# A nanobody against an Rv3235 family protein

The nanobody covers a mostly helical surface on an Rv3235 family protein from Micrococcaceae, where hydrophobic side chains lie among charged ones and neighbouring loops.

Target sequence: MDRIFRRPAVTASERKTVLELSHAVSRAVFEIIAGYRSVGQLAFVMEPECVKKLRAQAILQTGGYTLQPEPGTSHGQVRSLHLWPTLSGAYECSVIVAFKHRVRAVALRIEPWHGRWQITNVEMI

Starting nanobody: QVQLVESGGGSVQAGGSLRLSCAASGNISSFYAMGWFRQGPGKEREGVASINTGSGSTYYTDSVKGRFTISQDNAKNTIYLQMNSLKPEDTAMYFCAGTRLRNDYLLKPVLYQYWGRGTQVTVSS

A model of the two together, with the target as the first chain:
Amino acid sequence: MDRIFRRPAVTASERKTVLELSHAVSRAVFEIIAGYRSVGQLAFVMEPECVKKLRAQAILQTGGYTLQPEPGTSHGQVRSLHLWPTLSGAYECSVIVAFKHRVRAVALRIEPWHGRWQITNVEMI
Amino acid sequence: QVQLVESGGGSVQAGGSLRLSCAASGNISSFYAMGWFRQGPGKEREGVASINTGSGSTYYTDSVKGRFTISQDNAKNTIYLQMNSLKPEDTAMYFCAGTRLRNDYLLKPVLYQYWGRGTQVTVSS
Repeated sequence: MDRIFRRPAVTASERKTVLELSHAVSRAVFEIIAGYRSVGQLAFVMEPECVKKLRAQAILQTGGYTLQPEPGTSHGQVRSLHLWPTLSGAYECSVIVAFKHRVRAVALRIEPWHGRWQITNVEMI
Repeated sequence: QVQLVESGGGSVQAGGSLRLSCAASGNISSFYAMGWFRQGPGKEREGVASINTGSGSTYYTDSVKGRFTISQDNAKNTIYLQMNSLKPEDTAMYFCAGTRLRNDYLLKPVLYQYWGRGTQVTVSS
């Protein structure tokens, strides 16, 4: 059973890559929603429809204005990250990010795309 | 679109030195970080050295610490890799890369968005 789902050393490296991508993206998503970061900075790792959805969410949250962050509000720290491979070769990820006064969660779907990894869904919780 | 062009690769004997250059077609201060990556035959691309272009902070993989030095020249929109005490194990295609995405994984290729075509470094015993 385990050998069917265990991958060569390259495949083990794959999980680490997706974890690192998910870690960086989860923090950036909250900065985008808060208005401190352009969604364009994630476009190189996001499916275009996902970029469009995230931009729309940022506009709803900020009214379309660029905001100045209060100290500590833009720099969340990942408290936990759980990553599950799917049978289709994708990953589902849930990330808990702690901020000064609150804890936020985001769910990501990550799919292989042209030899790289691409975020295909972002859901705020 | 920013283009990155590496130069300075070549063949040297073990113990020798080489200096790689990476010229950017745009302003390198617009990046969060730039770095050097390498890929040997049958191996995955790995981070060698990186620099936060704003703060000047530098990061190195363990196998090159004390031997390699990354630096930047903002006036020339160029980063450098000074490689001293070269070993046969340093033989690889060396790539320059840049990213605008703030992250904590500056030696990991998955978070770099702009790439050069590479320059070959060969170290003979």

All structures and changes in binding here are computed predictions, unconfirmed by measurement. Numbering runs sequentially along each chain, without an antibody scheme.

The binder's third variable loop, CDR3, makes most contacts and contains every substitution below. Its Leu101, Val110 and Leu111 provide hydrophobic packing, while Arg102, Asp104 and Lys108 form salt bridges with target Glu31, Arg27 and Glu20, respectively.

## Around target Ala24, Leu42 and Phe44

Would leucine 101 to phenylalanine, with valine 110 to aspartate, make predicted binding worse or better? Far worse. Leu101 originally rests against target Leu42 and Phe44, and Val110 against target Thr17. The variant cannot be placed reliably; added bulk, added charge or both may be responsible.

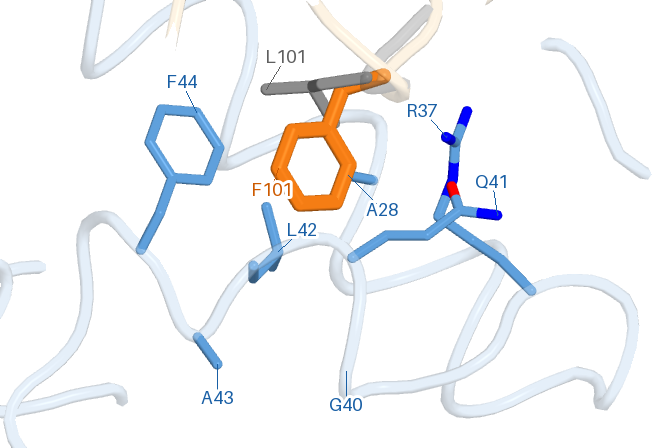
Leucine 101 to phenylalanine, overlaid on the earlier pose near target Leu42 and Phe44, with the old side chain gray, the new orange and target residues blue. Here and below, any dashes link polar atoms that lie close in one sampled model; the discussion ignores those that don't recur across predictions.

Is the binder predicted to be worse after asparagine 103 to phenylalanine than the best design so far? Yes, worse. The ring packs against target Ala24, which asparagine only grazes, while binder Tyr105 loses contact with target Glu20. Other contacts look more favorable, so the decline has no clear explanation.

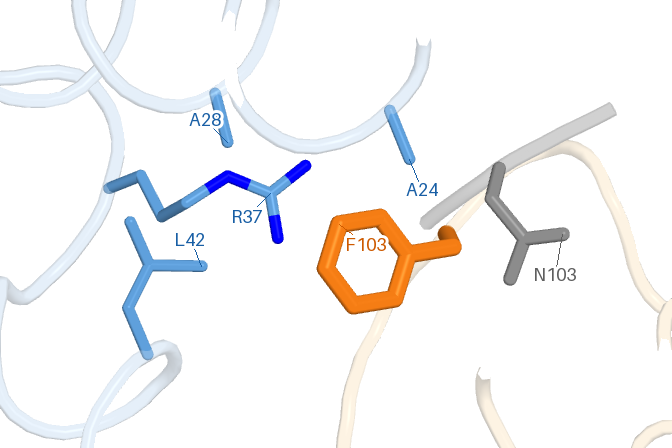
Asparagine 103 to phenylalanine, near target Ala24 and Arg37.

Does leucine 101 to proline weaken modelled binding? No, it stays about the same. The pose shifts, and proline meets target Gln41 instead of Leu42 and Phe44. New hydrogen bonds to target Arg37 and His23 may compensate.

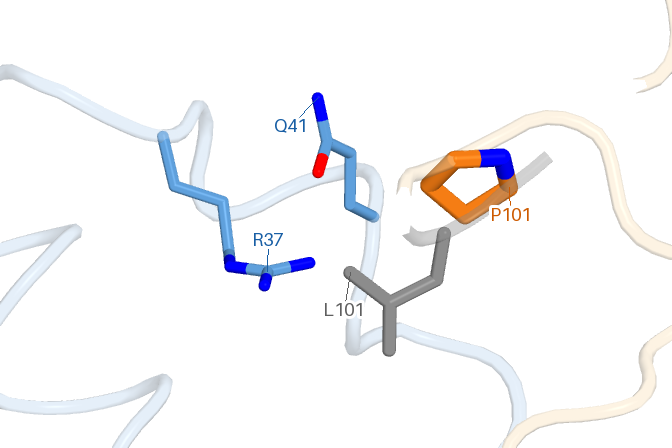
Leucine 101 to proline in the new pose, near target Arg37 and Gln41.

Is arginine 100 to isoleucine, with leucine 101 to tyrosine, expected to enhance or reduce affinity? Neither. The binder adopts a different pose, with Tyr101 against target Glu20, His23 and Ala24, far from leucine's former partners in sequence. Position 100 remains marginal, brushing target Glu20 instead of Gln41.

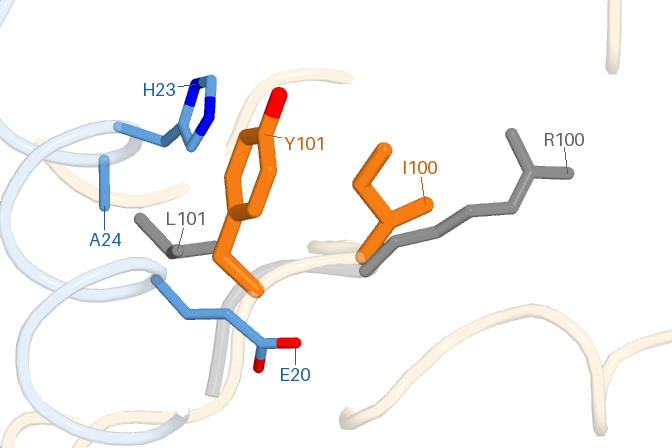
Arginine 100 to isoleucine and leucine 101 to tyrosine in the new pose, near target Glu20, His23 and Ala24.

Is the variant with leucine 101 to isoleucine and aspartate 104 to leucine predicted to bind better? No, far worse, with no dependable pose. Leucine cannot keep aspartate's salt bridge to target Arg27, and isoleucine's branching may fit less well against target Leu42 and Phe44.

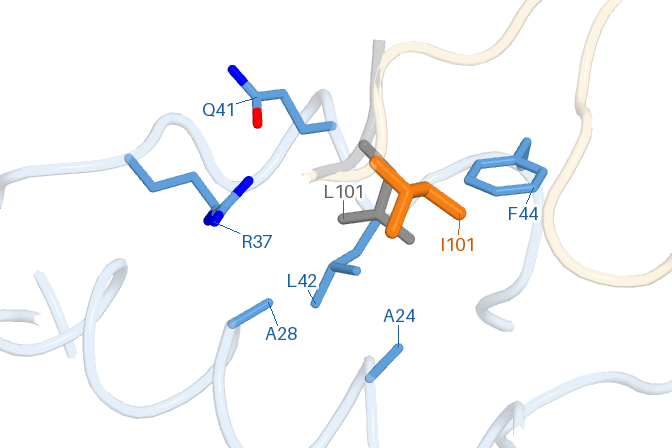
Leucine 101 to isoleucine, overlaid on the earlier pose near target Leu42 and Phe44.

## The flanks of CDR3

Would tyrosine 112 to glutamine make computed binding worse or better? Far worse, and the pose becomes uncertain. Tyr112's hydrogen bond to target Arg116 involves backbone, so it does not readily explain the loss. The ring may support the loop's shape.

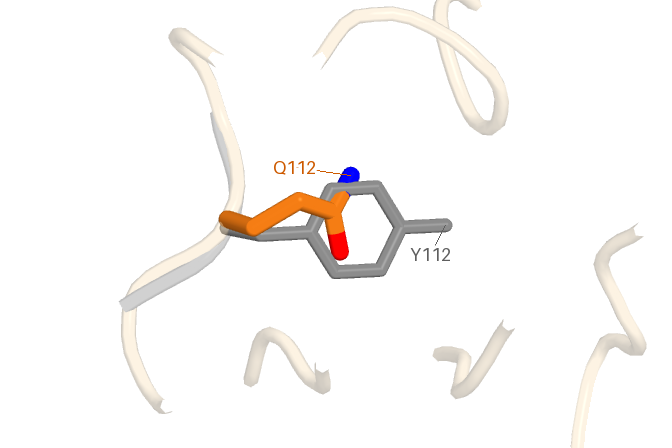
Tyrosine 112 to glutamine, overlaid on the earlier pose, with no target residue close enough to draw.

Is predicted binding worse after valine 110 to leucine and glutamine 113 to valine? Yes, far worse. The original residues lie against target Thr17 and Phe44, respectively. Reshaping either contact could be costly, but no reliable pose emerges to show how.

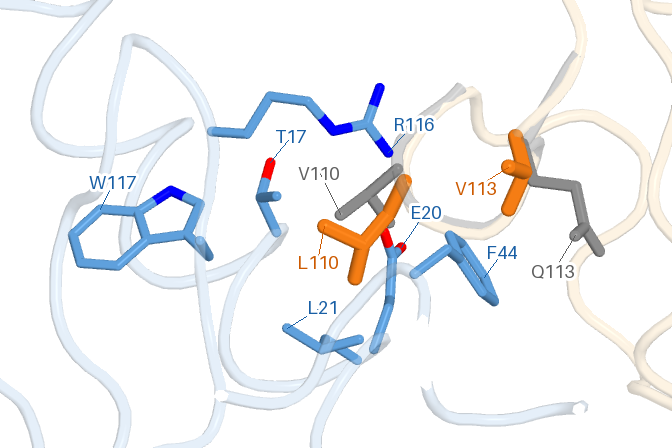
Valine 110 to leucine and glutamine 113 to valine, overlaid on the earlier pose near target Thr17 and Phe44.

Does arginine 100 to glutamine make a weaker binder? No, it is predicted to make a stronger one. Glutamine settles against target Gln41, which arginine hardly contacts, and binder Val110 gains contact with target Leu21. A shorter, neutral side chain seems to fit better here. This becomes the best design so far.

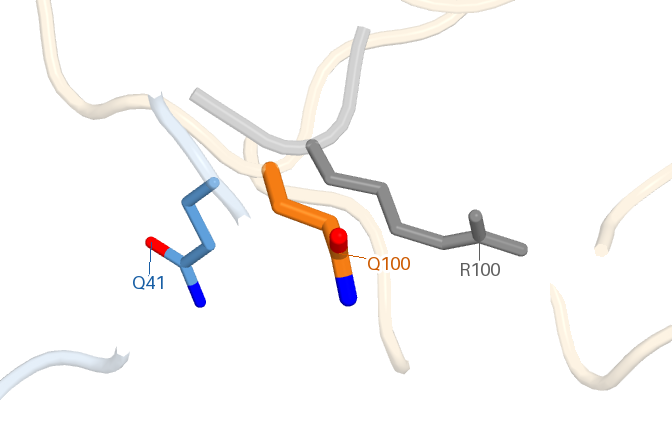
Arginine 100 to glutamine, beside target Gln41.

## The target helix and its neighbouring loops

Is leucine 101 to tyrosine, with arginine 102 to tyrosine, expected to enhance or reduce affinity? To reduce it greatly, leaving no trustworthy pose. The rings may disrupt both Leu101's fit against target Leu42 and Phe44 and Arg102's hydrogen bond to target His75.

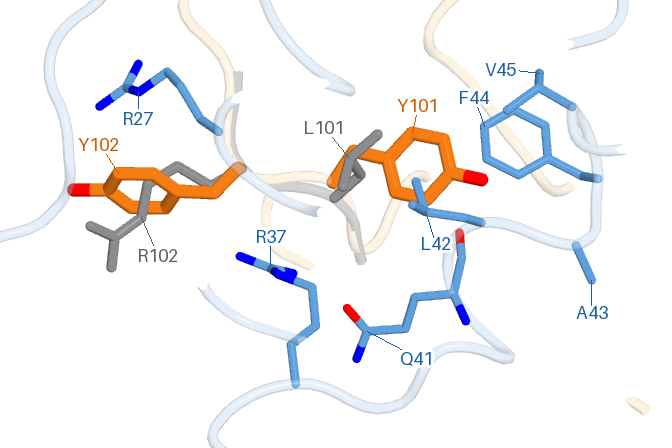
Leucine 101 and arginine 102 to tyrosine, overlaid on the earlier pose near target Arg27, Arg37 and Phe44.

Is the variant with tyrosine 105 to tryptophan and valine 110 to isoleucine predicted to be the better binder? Yes. Tryptophan keeps tyrosine's contacts with target Glu20 and His23, while isoleucine retains target Thr17 and Leu21 and reaches target Trp117. Fuller packing may outweigh the loss of binder Asp104's salt bridge. Both substitutions carry forward.

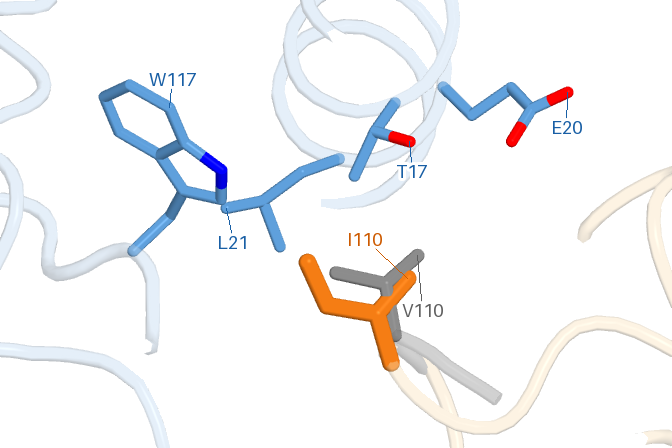
Valine 110 to isoleucine, near target Thr17, Leu21 and Trp117.

Would arginine 102 to tyrosine alone make modelled binding worse or better? Worse. Tyrosine lies against target Arg27 and His75 but cannot form arginine's salt bridge with target Glu31. That pairing apparently matters more than relieving repulsion from target Arg27.

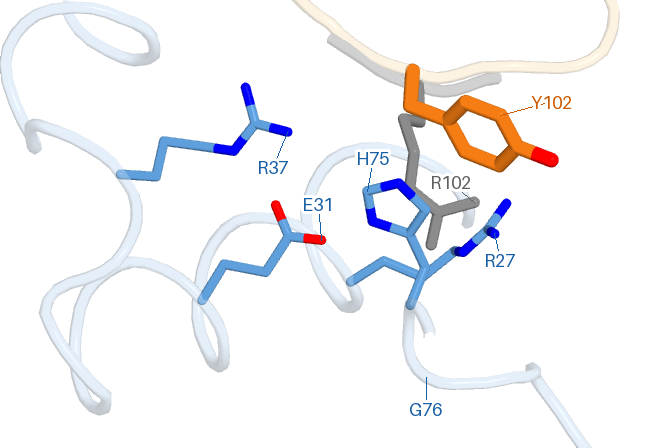
Arginine 102 to tyrosine, near target Arg27, Glu31 and His75.

Is the binder predicted to be worse after arginine 102 to tyrosine and leucine 111 to tyrosine? Yes, far worse, and its placement is unreliable. The drop exceeds that of the first substitution alone, suggesting that tyrosine fits poorly in Leu111's place against target Leu21 and Ala24.

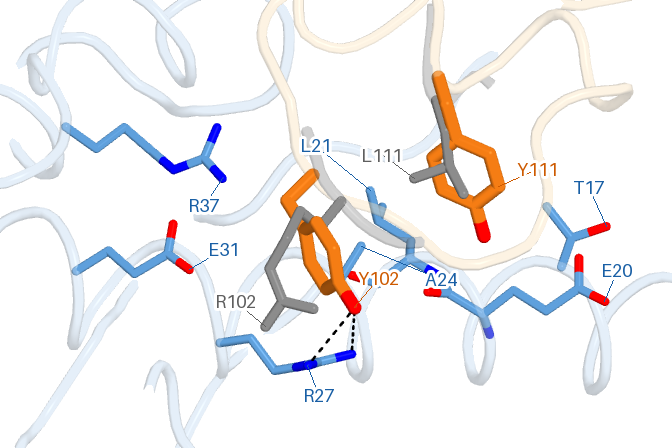
Arginine 102 and leucine 111 to tyrosine, near target Leu21, Ala24 and Glu31.

Does leucine 101 to tyrosine alone weaken predicted binding? Yes, greatly. Tyrosine keeps contact with target Leu42 and Phe44 and adds a hydrogen bond to the backbone of target Ala24. However, the pose shifts: binder Gln100 loses its contacts with target Arg37 and Gln41, and binder Arg102 its packing against target His75. Accommodating the ring seems to cost its neighbours more than it gains.

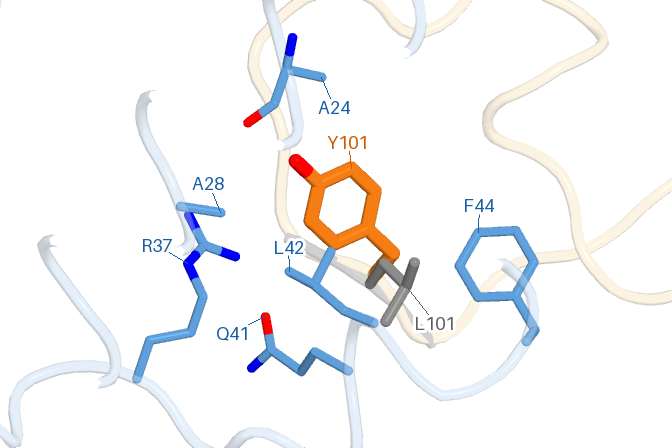
Leucine 101 to tyrosine in the new pose, near target Ala24, Leu42 and Phe44.

## Around target Thr17 and Glu20

Is lysine 108 to aspartate expected to enhance or reduce affinity? To reduce it sharply, with no convincing pose. Lysine forms a salt bridge with target Glu20, so aspartate probably turns attraction into repulsion.

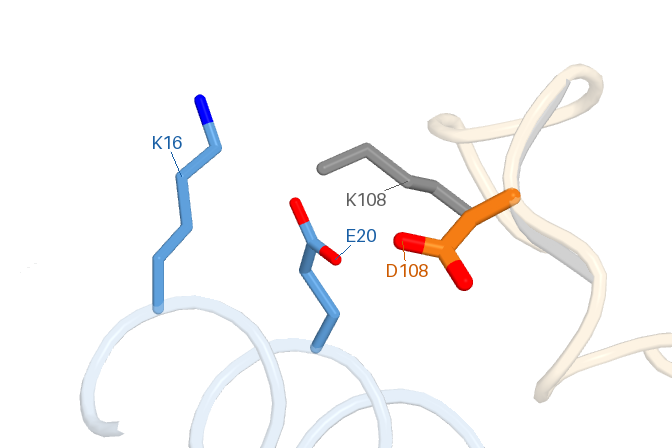
Lysine 108 to aspartate, overlaid on the earlier pose near target Lys16 and Glu20.

Is the variant with isoleucine 110 to serine and tyrosine 112 to isoleucine predicted to bind better? No, far worse. Small, polar serine gives up isoleucine's packing against target Thr17, Leu21 and Trp117. Position 112 only skims the target before and after, so any cost there may lie within the binder.

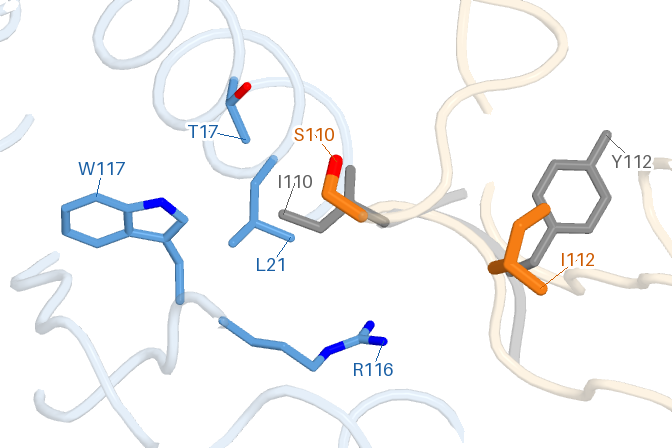
Isoleucine 110 to serine and tyrosine 112 to isoleucine, near target Thr17, Leu21, Arg116 and Trp117.

Would aspartate 104 to glutamate, with lysine 108 to arginine, make computed binding worse or better? Better. Aspartate only brushes target His23, whereas the longer glutamate restores the salt bridge to target Arg27. Arginine keeps the bridge to target Glu20 and adds a hydrogen bond to target Thr17, despite approaching the target's positive Lys16. Binder Trp105 gains target Leu19, while Ile110 loses target Trp117. Keeping both charges with greater reach may explain the gain, and both substitutions are retained.

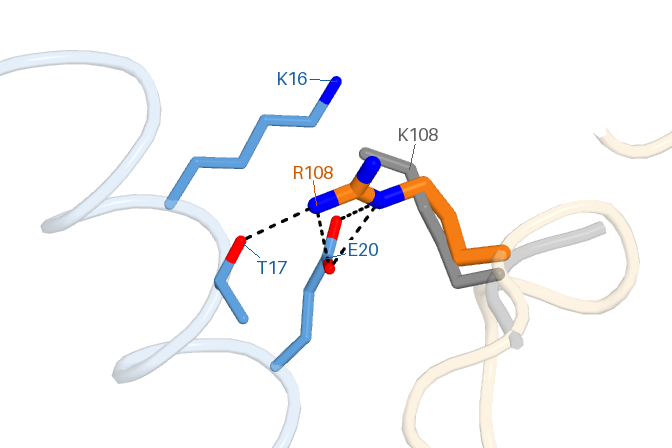
Lysine 108 to arginine, near target Lys16, Thr17 and Glu20.

## The whole interface

The best design overall is: QVQLVESGGGSVQAGGSLRLSCAASGNISSFYAMGWFRQGPGKEREGVASINTGSGSTYYTDSVKGRFTISQDNAKNTIYLQMNSLKPEDTAMYFCAGTQLRNEWLLRPILYQYWGRGTQVTVSS

It combines arginine 100 to glutamine, aspartate 104 to glutamate, tyrosine 105 to tryptophan, lysine 108 to arginine and valine 110 to isoleucine. It is predicted to bind far better than the start, with a confidently modelled interface.

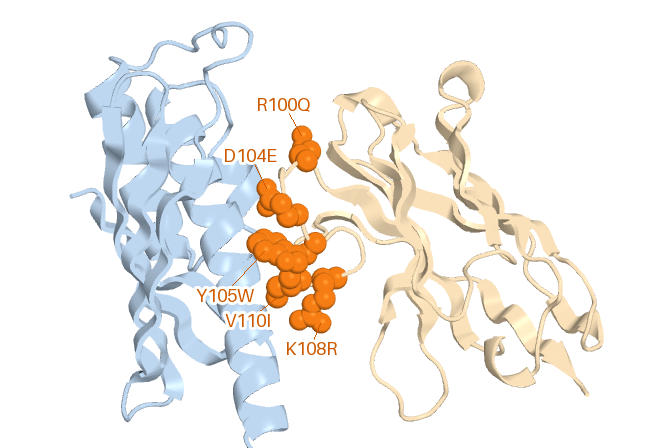
The final complex, with the target pale blue, the binder pale orange and the substituted side chains as orange spheres.

The predictions favor a CDR3 that matches the target's charges: arginine at 102 for target Glu31, glutamate at 104 for target Arg27 and arginine at 108 for target Glu20. They also favor aliphatic packing, with leucine at 101 against target Leu42 and Phe44, and isoleucine at 110 and leucine at 111 around target Leu21. Neutral glutamine at 100 suits target Gln41, and tryptophan at 105 covers target Leu19, Glu20 and His23. Only glutamine's benefit is isolated; the other gains come in pairs.

The predictions favor keeping binder Tyr112 and, less certainly, Gln113. They argue against reversing the charge at 108 or placing aromatic rings at 101 to 103, and, from paired substitutions only, against polar residues at 110 or tyrosine at 111.